# Substitutions in a minibinder against a SET domain lysine methyltransferase

The target is a SET domain-containing protein-lysine N-methyltransferase from a Leptospiraceae bacterium, possibly a single domain of the full protein.

Target sequence: MKFDSEFLSKVQSESYVSPSVERRDTPGKGVGLFAVKSIKKNEIVSISGGIVLPTHTWETIKEGFGDYAYSIHDDFLIVPINPGDPSDDWRMNHCCEPNCGVKGQIIFVALRDIEIGEELTFDYAMTESDPGYGMTLYCDKPTCRKRFSGDDWKNESIQKKYEGYFSSYIQEKINSIK

The binding site is a largely hydrophobic surface of strands and loops, bordered by helices. The binder is a helical protein of 71 residues.

Starting binder sequence: SEEARKKVEEVVKYFKKLAELQGPQLNIPIVKEAFRKFLLVNVQAAFPVLPGDPEYEDVKKLADEILDELV

Backbone model:
Amino acid sequence: MKFDSEFLSKVQSESYVSPSVERRDTPGKGVGLFAVKSIKKNEIVSISGGIVLPTHTWETIKEGFGDYAYSIHDDFLIVPINPGDPSDDWRMNHCCEPNCGVKGQIIFVALRDIEIGEELTFDYAMTESDPGYGMTLYCDKPTCRKRFSGDDWKNESIQKKYEGYFSSYIQEKINSIK
Amino acid sequence: SEEARKKVEEVVKYFKKLAELQGPQLNIPIVKEAFRKFLLVNVQAAFPVLPGDPEYEDVKKLADEILDELV
């Protein structure tokens, strides 16, 4: 399914993004999302917006969206209204030692207190479950697992590490295998 | 219009599931407002009208009515 990004950008804002965070371009590392105020555990950082599309349409449209899509259910995903200028929440990077997690399905929160200057990150395992989805990870942490897989939510240590911070549909999957 | 109704009904299907998955946080005012905007932009993607077009207020009113049913 196609939609008119230019039209929609004129008529609606995309996501809610907390004034406590801002997008920064770090030379040599790319763009990330950073705290400009202290953020307390469970404080809302963003509430996702964009266009909901059936997962099966992804192959037809993915060239226009690059890396900007994430799953909100097995059957549908979100893409930004305008991939050329997405709202700041789309700039949150993956980390295997994240400081953000999910409450419900589309709300991103701090999973611990976050200090000014920290980069905001989450773990793709909190939202992604397609077994065919995999990627190399570049989070520069000693504990980086080097590879993300859509099966990572099945890992018991990951389940315990992020308890209470998986998206609802992923949590339902975790519950179904116990 | 009939075509607009059918396309909006598909959007409603997705958003009913999203509301179920989001759960009670949807009643928090900032979350509800963000969800309303999210729903509206998806309705507009399915049936594109500009502010000022005769159908714009009808599409927006329909989206608002759908949100009230979801909450």
């Amino acid at each position: 399914m196609k939609f008119d990004s230019e039209f929609l950008s004129k008529v609606q804002s995309e996501s809610y993004v907390s004034p406590s965070v801002e997008r920064r371009d770090t030379p040599g590392k790319g763009v990330g999302l950073f705290a400009v105020k202290s953020i307390k555990k469970n404080e809302i950082v963003s509430i996702s917006g964009g266009i909901v599309l059936p997962t099966h349409t992804w192959e037809t449209i993915k060239e226009g969206f690059g890396d900007y899509a994430y799953s909100i259910h097995d059957d549908f995903l979100i893409v930004p209204i305008n991939p050329g200028d997405p709202s700041d929440d789309w700039r949150m990077n993956h980390c295997c030692e994240p400081n953000c997690g999910v409450k419900g399905q589309i709300i991103f929160v701090a999973l611990r207190d976050i200090e000014i200057g920290e980069e905001l990150t989450f773990d793709y395992a909190m939202t992604e479950s397609d077994p065919g989805y995999g990627m190399t990870l570049y989070c520069d942490k000693p504990t980086c697992r080097k590879r993300f897989s859509g099966d990572d939510w099945k890992n018991e240590s990951i389940q315990k590490k992020y308890e209470g911070y998986f998206s609802s549909y992923i949590q339902e999957k975790i519950n179904s295998i116990k | 219009s009939e075509e607009a109704r059918k396309k909006v009904e598909e959007v409603v299907k997705y958003f009913k599931k999203l509301a179920e998955l989001q759960g009670p946080q949807l009643n928090i005012p900032i979350v509800k407002e963000a969800f309303r905007k999210f729903l509206l932009v998806n309705v507009q993607a399915a049936f594109p009208v500009l502010p000022g077009d005769p159908e714009y207020e009808d599409v927006k009113k329909l989206a608002d009515e759908i949100l009230d049913e979801l909450v």

The binder's first helix lies against target residues V52, I72, F76 and K103 to I107, while its second runs past target Y16, I47 and G49 to V52. All structures and binding effects described here come from computation, not experiment. Substitutions always refer to the binder, and each variant is built on and compared with the baseline, the best design up to that point.

## 1. Q25E and F38L

Q25E with F38L is a predicted gain for binding. Binder position 25, in the loop after the first helix, touches target I107 as either glutamine or glutamate. In the second helix, leucine keeps the phenylalanine's contacts with target G49 and G50 but gives up V52, I78 and I106. These contacts do not explain the gain, and neither substitution can be credited alone. Both enter the baseline.

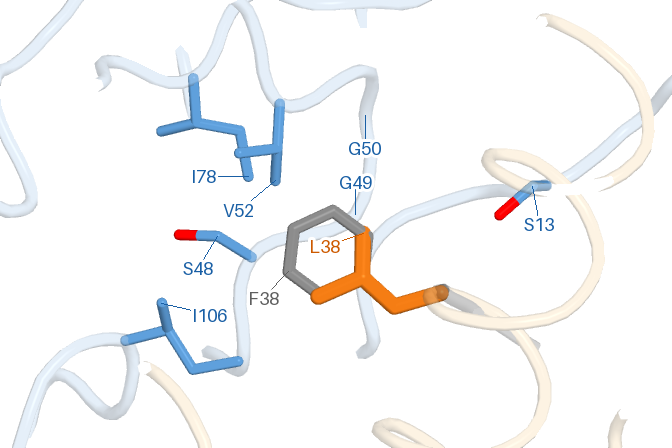
F38L near target G49, G50, V52, I78 and I106, with the old side chain in gray, the new one in orange and target residues in blue. The close-ups each come from a single predicted structure, whose polar contacts are dashed; a bond that most other predictions lack is treated as absent in the text.

## 2. L18V and N42L

The sequence containing L18V and N42L is predicted to bind far more loosely. In the first helix, V18 retains target I72 and Q105 and adds H73 and F76. In the second, L42 rests against target V52, P54 and F76, but cannot make the asparagine's hydrogen bonds to the backbone of G50 and V52. The new packing probably fails to compensate for those bonds, although L18V may share the cost. Neither is kept.

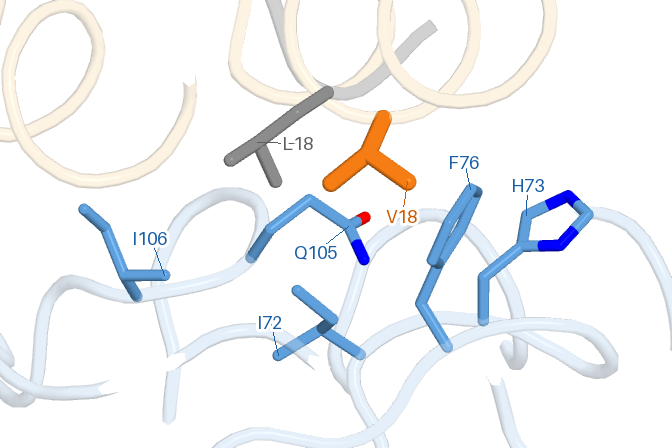
L18V beside target I72, H73, F76 and Q105.

## 3. N42D

The N42D variant is expected to bind much less avidly than the baseline. Aspartate preserves the contact with target I51 and a hydrogen bond to the V52 backbone, but loses the bond to G50. It resembles asparagine in shape, yet is charged and lacks the amide's hydrogen-bond donor. This stretch of target backbone therefore seems to call for a neutral group that can both donate and accept. N42 stays.

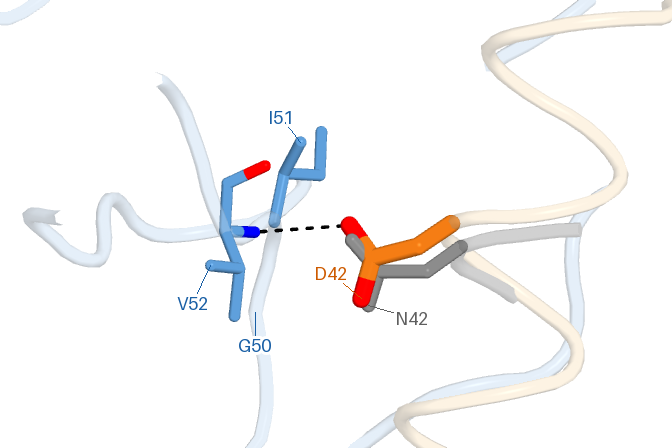
N42D next to target G50, I51 and V52.

## 4. L18S and Q22M

All told, the variant with L18S and Q22M binds far more weakly in the prediction. Serine hydrogen-bonds to target Q105 but abandons the leucine's packing against I72. One helical turn along, methionine lies against target G104 to I107 without the glutamine's hydrogen bonds to the backbone of K103, Q105 and I106. Either loss could be responsible, and both substitutions are discarded.

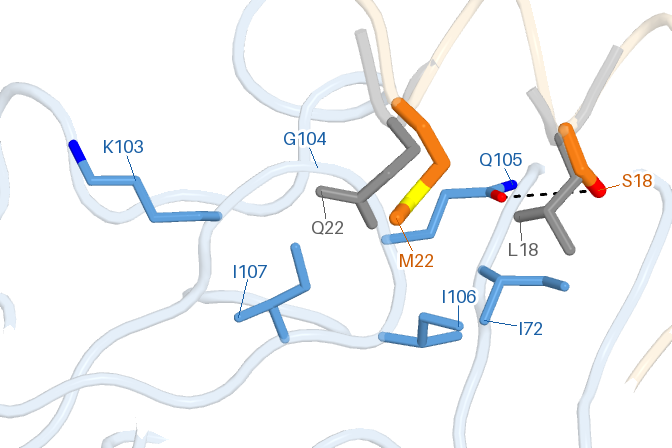
Q22M and L18S among target I72 and K103 to I107.

## 5. Q22R

For Q22R, the model expects binding to fall sharply. The variant has no reliably predicted bound arrangement, so the arginine's contacts cannot be assigned. The glutamine it replaces is hydrogen-bonded to the backbone of the target's K103 to I106 segment, where a longer, charged side chain plausibly does not fit. Q22 is retained.

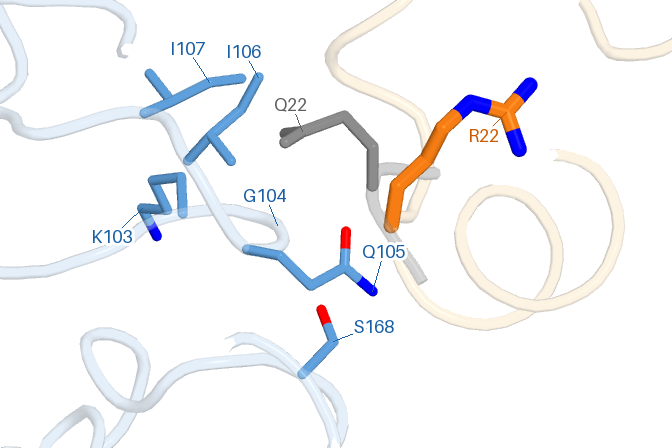
Q22R with target K103 to I107 and S168.

## 6. Y14F and K17R

Y14F with K17R is predicted to be roughly binding-neutral. Both lie in the first helix. F14 keeps target F76 and exchanges P54 for V52, I72 and H73. R17 leaves the lysine's place against target H73 and F76 to form a salt bridge with E172. These conservative substitutions appear to trade one set of contacts for a comparable one, and the baseline is unchanged.

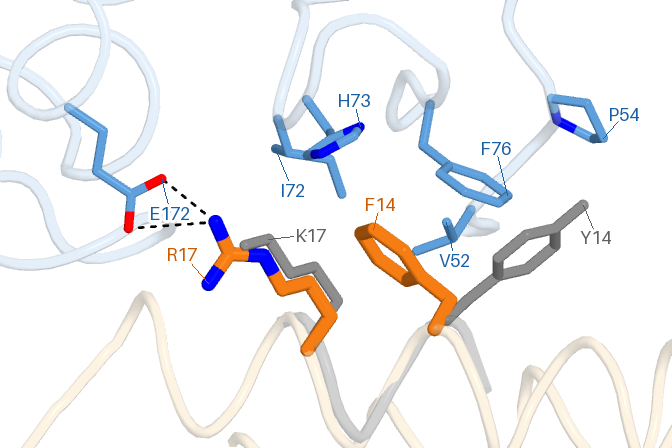
Y14F and K17R with target V52, P54, I72, H73, F76 and E172.

## 7. A34E and L67F

The sequence containing A34E and L67F is predicted to bind more tightly. In the second helix, alanine touches only target I47, whereas glutamate also reaches Y16. Position 67, in the third helix, has no persistent target contact before or after. The longer reach at 34 may supply the gain, but an indirect effect of F67 on the binder's fold cannot be excluded. Both are carried forward.

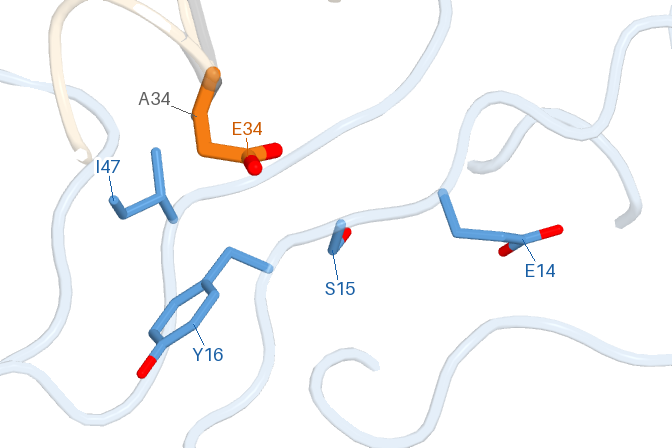
A34E near target Y16 and I47.

## 8. E25W and A45E

The variant with E25W and A45E is predicted to bind less avidly than the baseline. Tryptophan contacts target K103 and I107, as the glutamate does in the current baseline. In the second helix, E45 meets target F3, where alanine only grazes I51. Meanwhile, binder Q22 loses its hydrogen bond to the target's K103 backbone and its contact with I107. The bulky ring may disturb this nearby glutamine, though the two substitutions are not separated. Neither is adopted.

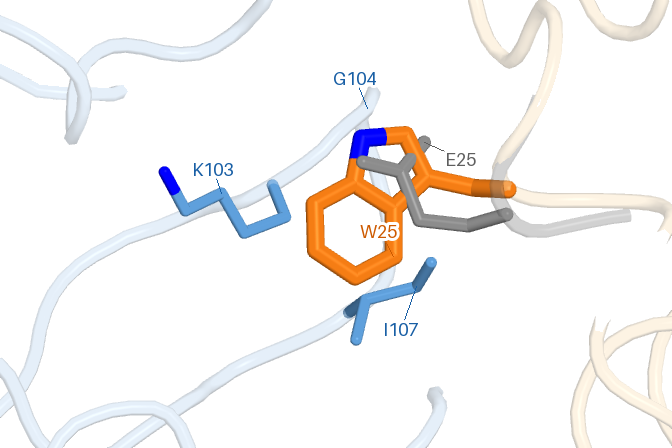
E25W beside target K103, G104 and I107.

## 9. N42I and L50P

All told, the variant with N42I and L50P is computed to bind far more weakly. No dependable placement on the target emerges. Isoleucine cannot reproduce the asparagine's hydrogen bonds to target G50 and V52, while proline removes a leucine that rests on target F7 and K10 and may also constrain the binder's loop. The pair is rejected.

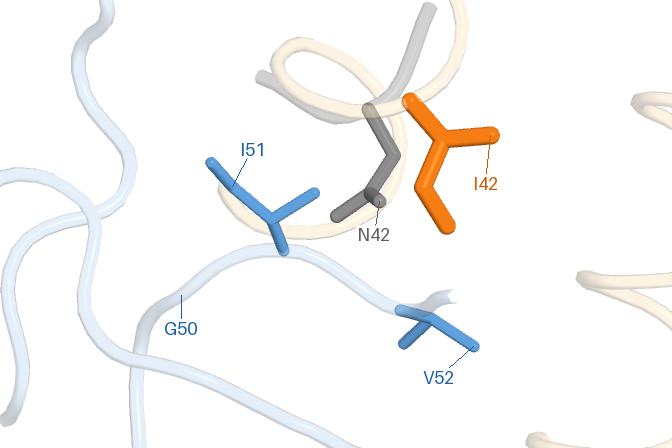
N42I with target G50, I51 and V52.

## 10. E34Q and A45I

For E34Q with A45I, the model expects binding to hold about level. Glutamine keeps the glutamate's contacts with target Y16 and I47, suggesting that negative charge is not essential at 34. I45 extends to target F3, L8 and I51, while binder N42 loses its contact with I51. The added hydrophobic packing brings no evident net benefit, and the baseline stands.

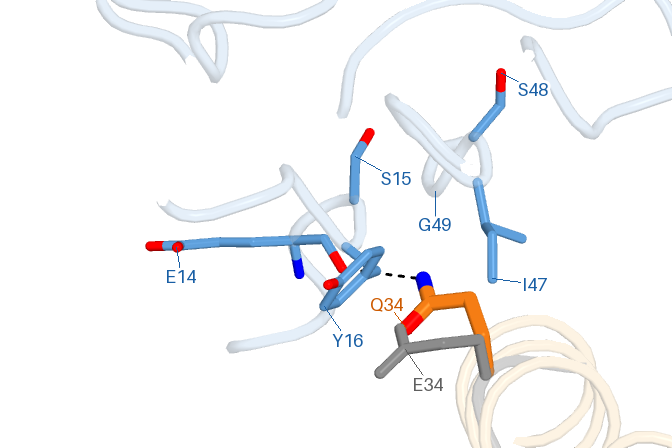
E34Q near target Y16 and I47.

## 11. P48K

P48K is a predicted gain for binding. This loop position touches target F7 in the starting design, but has no lasting target contact in either the baseline or the variant. Binder N42 ceases to pack against target V52, which does not explain the gain. Replacing proline may free the loop, or the positive charge may suit a target that is acidic overall, but both are conjecture. K48 joins the baseline.

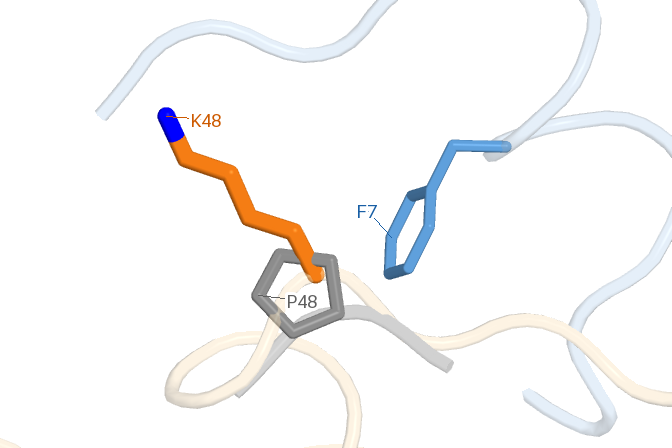
P48K and target F7.

## 12. L18I and N42I

The sequence containing L18I and N42I is predicted to bind far more loosely. I18 moves from target I72 to V52 and hydrogen-bonds to Q105 through its own backbone. I42 touches only target M1, forfeiting the bonds to G50 and V52. Binder Q22 also loses its bond to the target's I106 backbone. The result agrees with the earlier replacements of N42, leaving the contribution of L18I unresolved. Both are dropped.

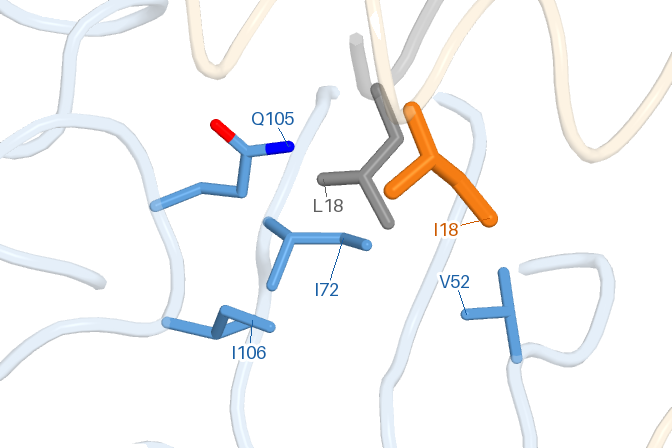
L18I among target V52, I72, Q105 and I106.

## 13. L21I and L38Y

The variant with L21I and L38Y is expected to bind much less avidly than the baseline. In the first helix, L21 packs against target Q105, S168 and Y169, with its own backbone hydrogen-bonded to S168. Isoleucine retains only Q105. Y38 reaches target V52 and I106 but leaves G49 and G50. Branching close to the backbone at 21, the larger polar ring at 38, or both may spoil the fit. Both leucines remain.

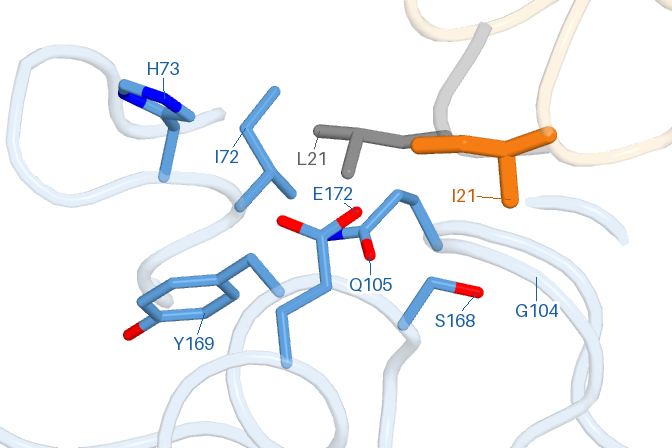
L21I near target Q105, S168 and Y169.

## 14. K17F and N42Y

All told, the variant with K17F and N42Y binds far more weakly by prediction. Its position on the target is too uncertain for new contacts to be described. The lysine that lies against target H73 and F76 is gone, as is the amide bonded to G50 and V52. Losing N42 could be enough, so little can be concluded about F17. The baseline is kept.

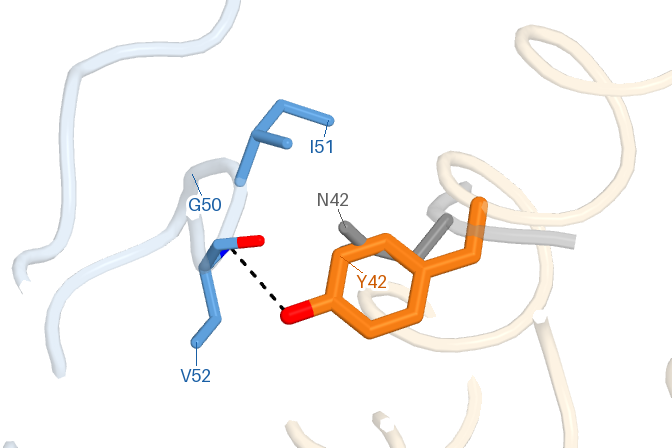
N42Y with target G50, I51 and V52.

## 15. Q22R

For Q22R, now on the baseline carrying E34, F67 and K48, the model again expects binding to fall sharply. Arginine only brushes target G104 and Q105 and makes none of the glutamine's hydrogen bonds. Neighbouring binder L21 shifts its packing from target S168 to E172. This supports the inference that the site suits glutamine's length and amide group, and Q22 stays.

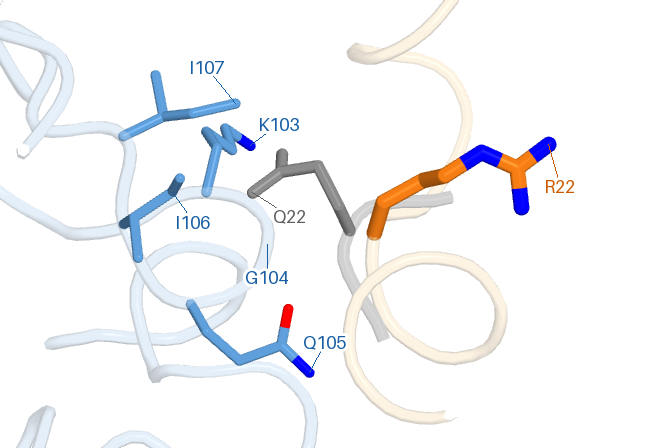
Q22R beside target K103 to I107.

## The final design and the target's preferences

The best design is variant 11, which carries Q25E, A34E, F38L, P48K and L67F. It is predicted to bind far better than the starting design, with a confidently modelled interface.

Final binder sequence: SEEARKKVEEVVKYFKKLAELQGPELNIPIVKEEFRKLLLVNVQAAFKVLPGDPEYEDVKKLADEIFDELV

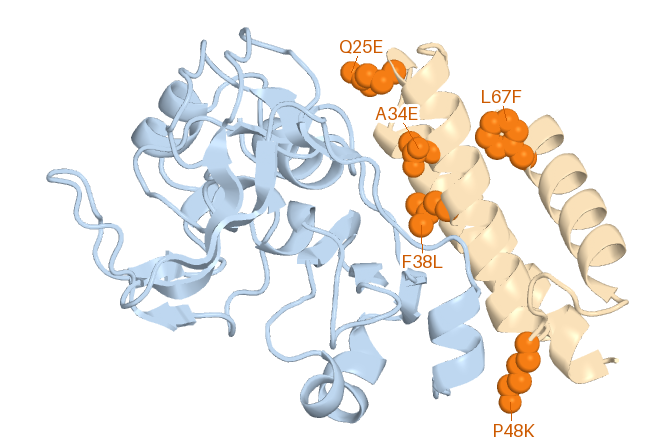
The final complex, with the target in pale blue, the binder in pale orange and side chains that differ from the start as orange spheres.

Above all, the predictions favor two neutral amides that hydrogen-bond to the target's backbone: binder Q22 at target K103, Q105 and I106, and binder N42 at target G50 and V52. Every variant replacing either is predicted to be far worse, with Q22R and N42D showing this as single substitutions.

Around these amides, the favored design places binder L18 on target I72 and Q105, L21 on S168 and Y169, and L38 on G49 and G50, although none of these leucines is assessed in isolation. It also has an aromatic residue at binder position 14 against target F76, a long basic residue at 17, and L50 against target F7, K10 and V11. At binder position 34, glutamate or glutamine spans target Y16 and I47. Lysine is favored over proline at 48, despite making no stable contact.

The predictions argue against trading either amide for a charged or hydrophobic side chain and, more tentatively, against a bulky ring at 25. They also suggest that extra packing alone is a poor guide to improvement on this target.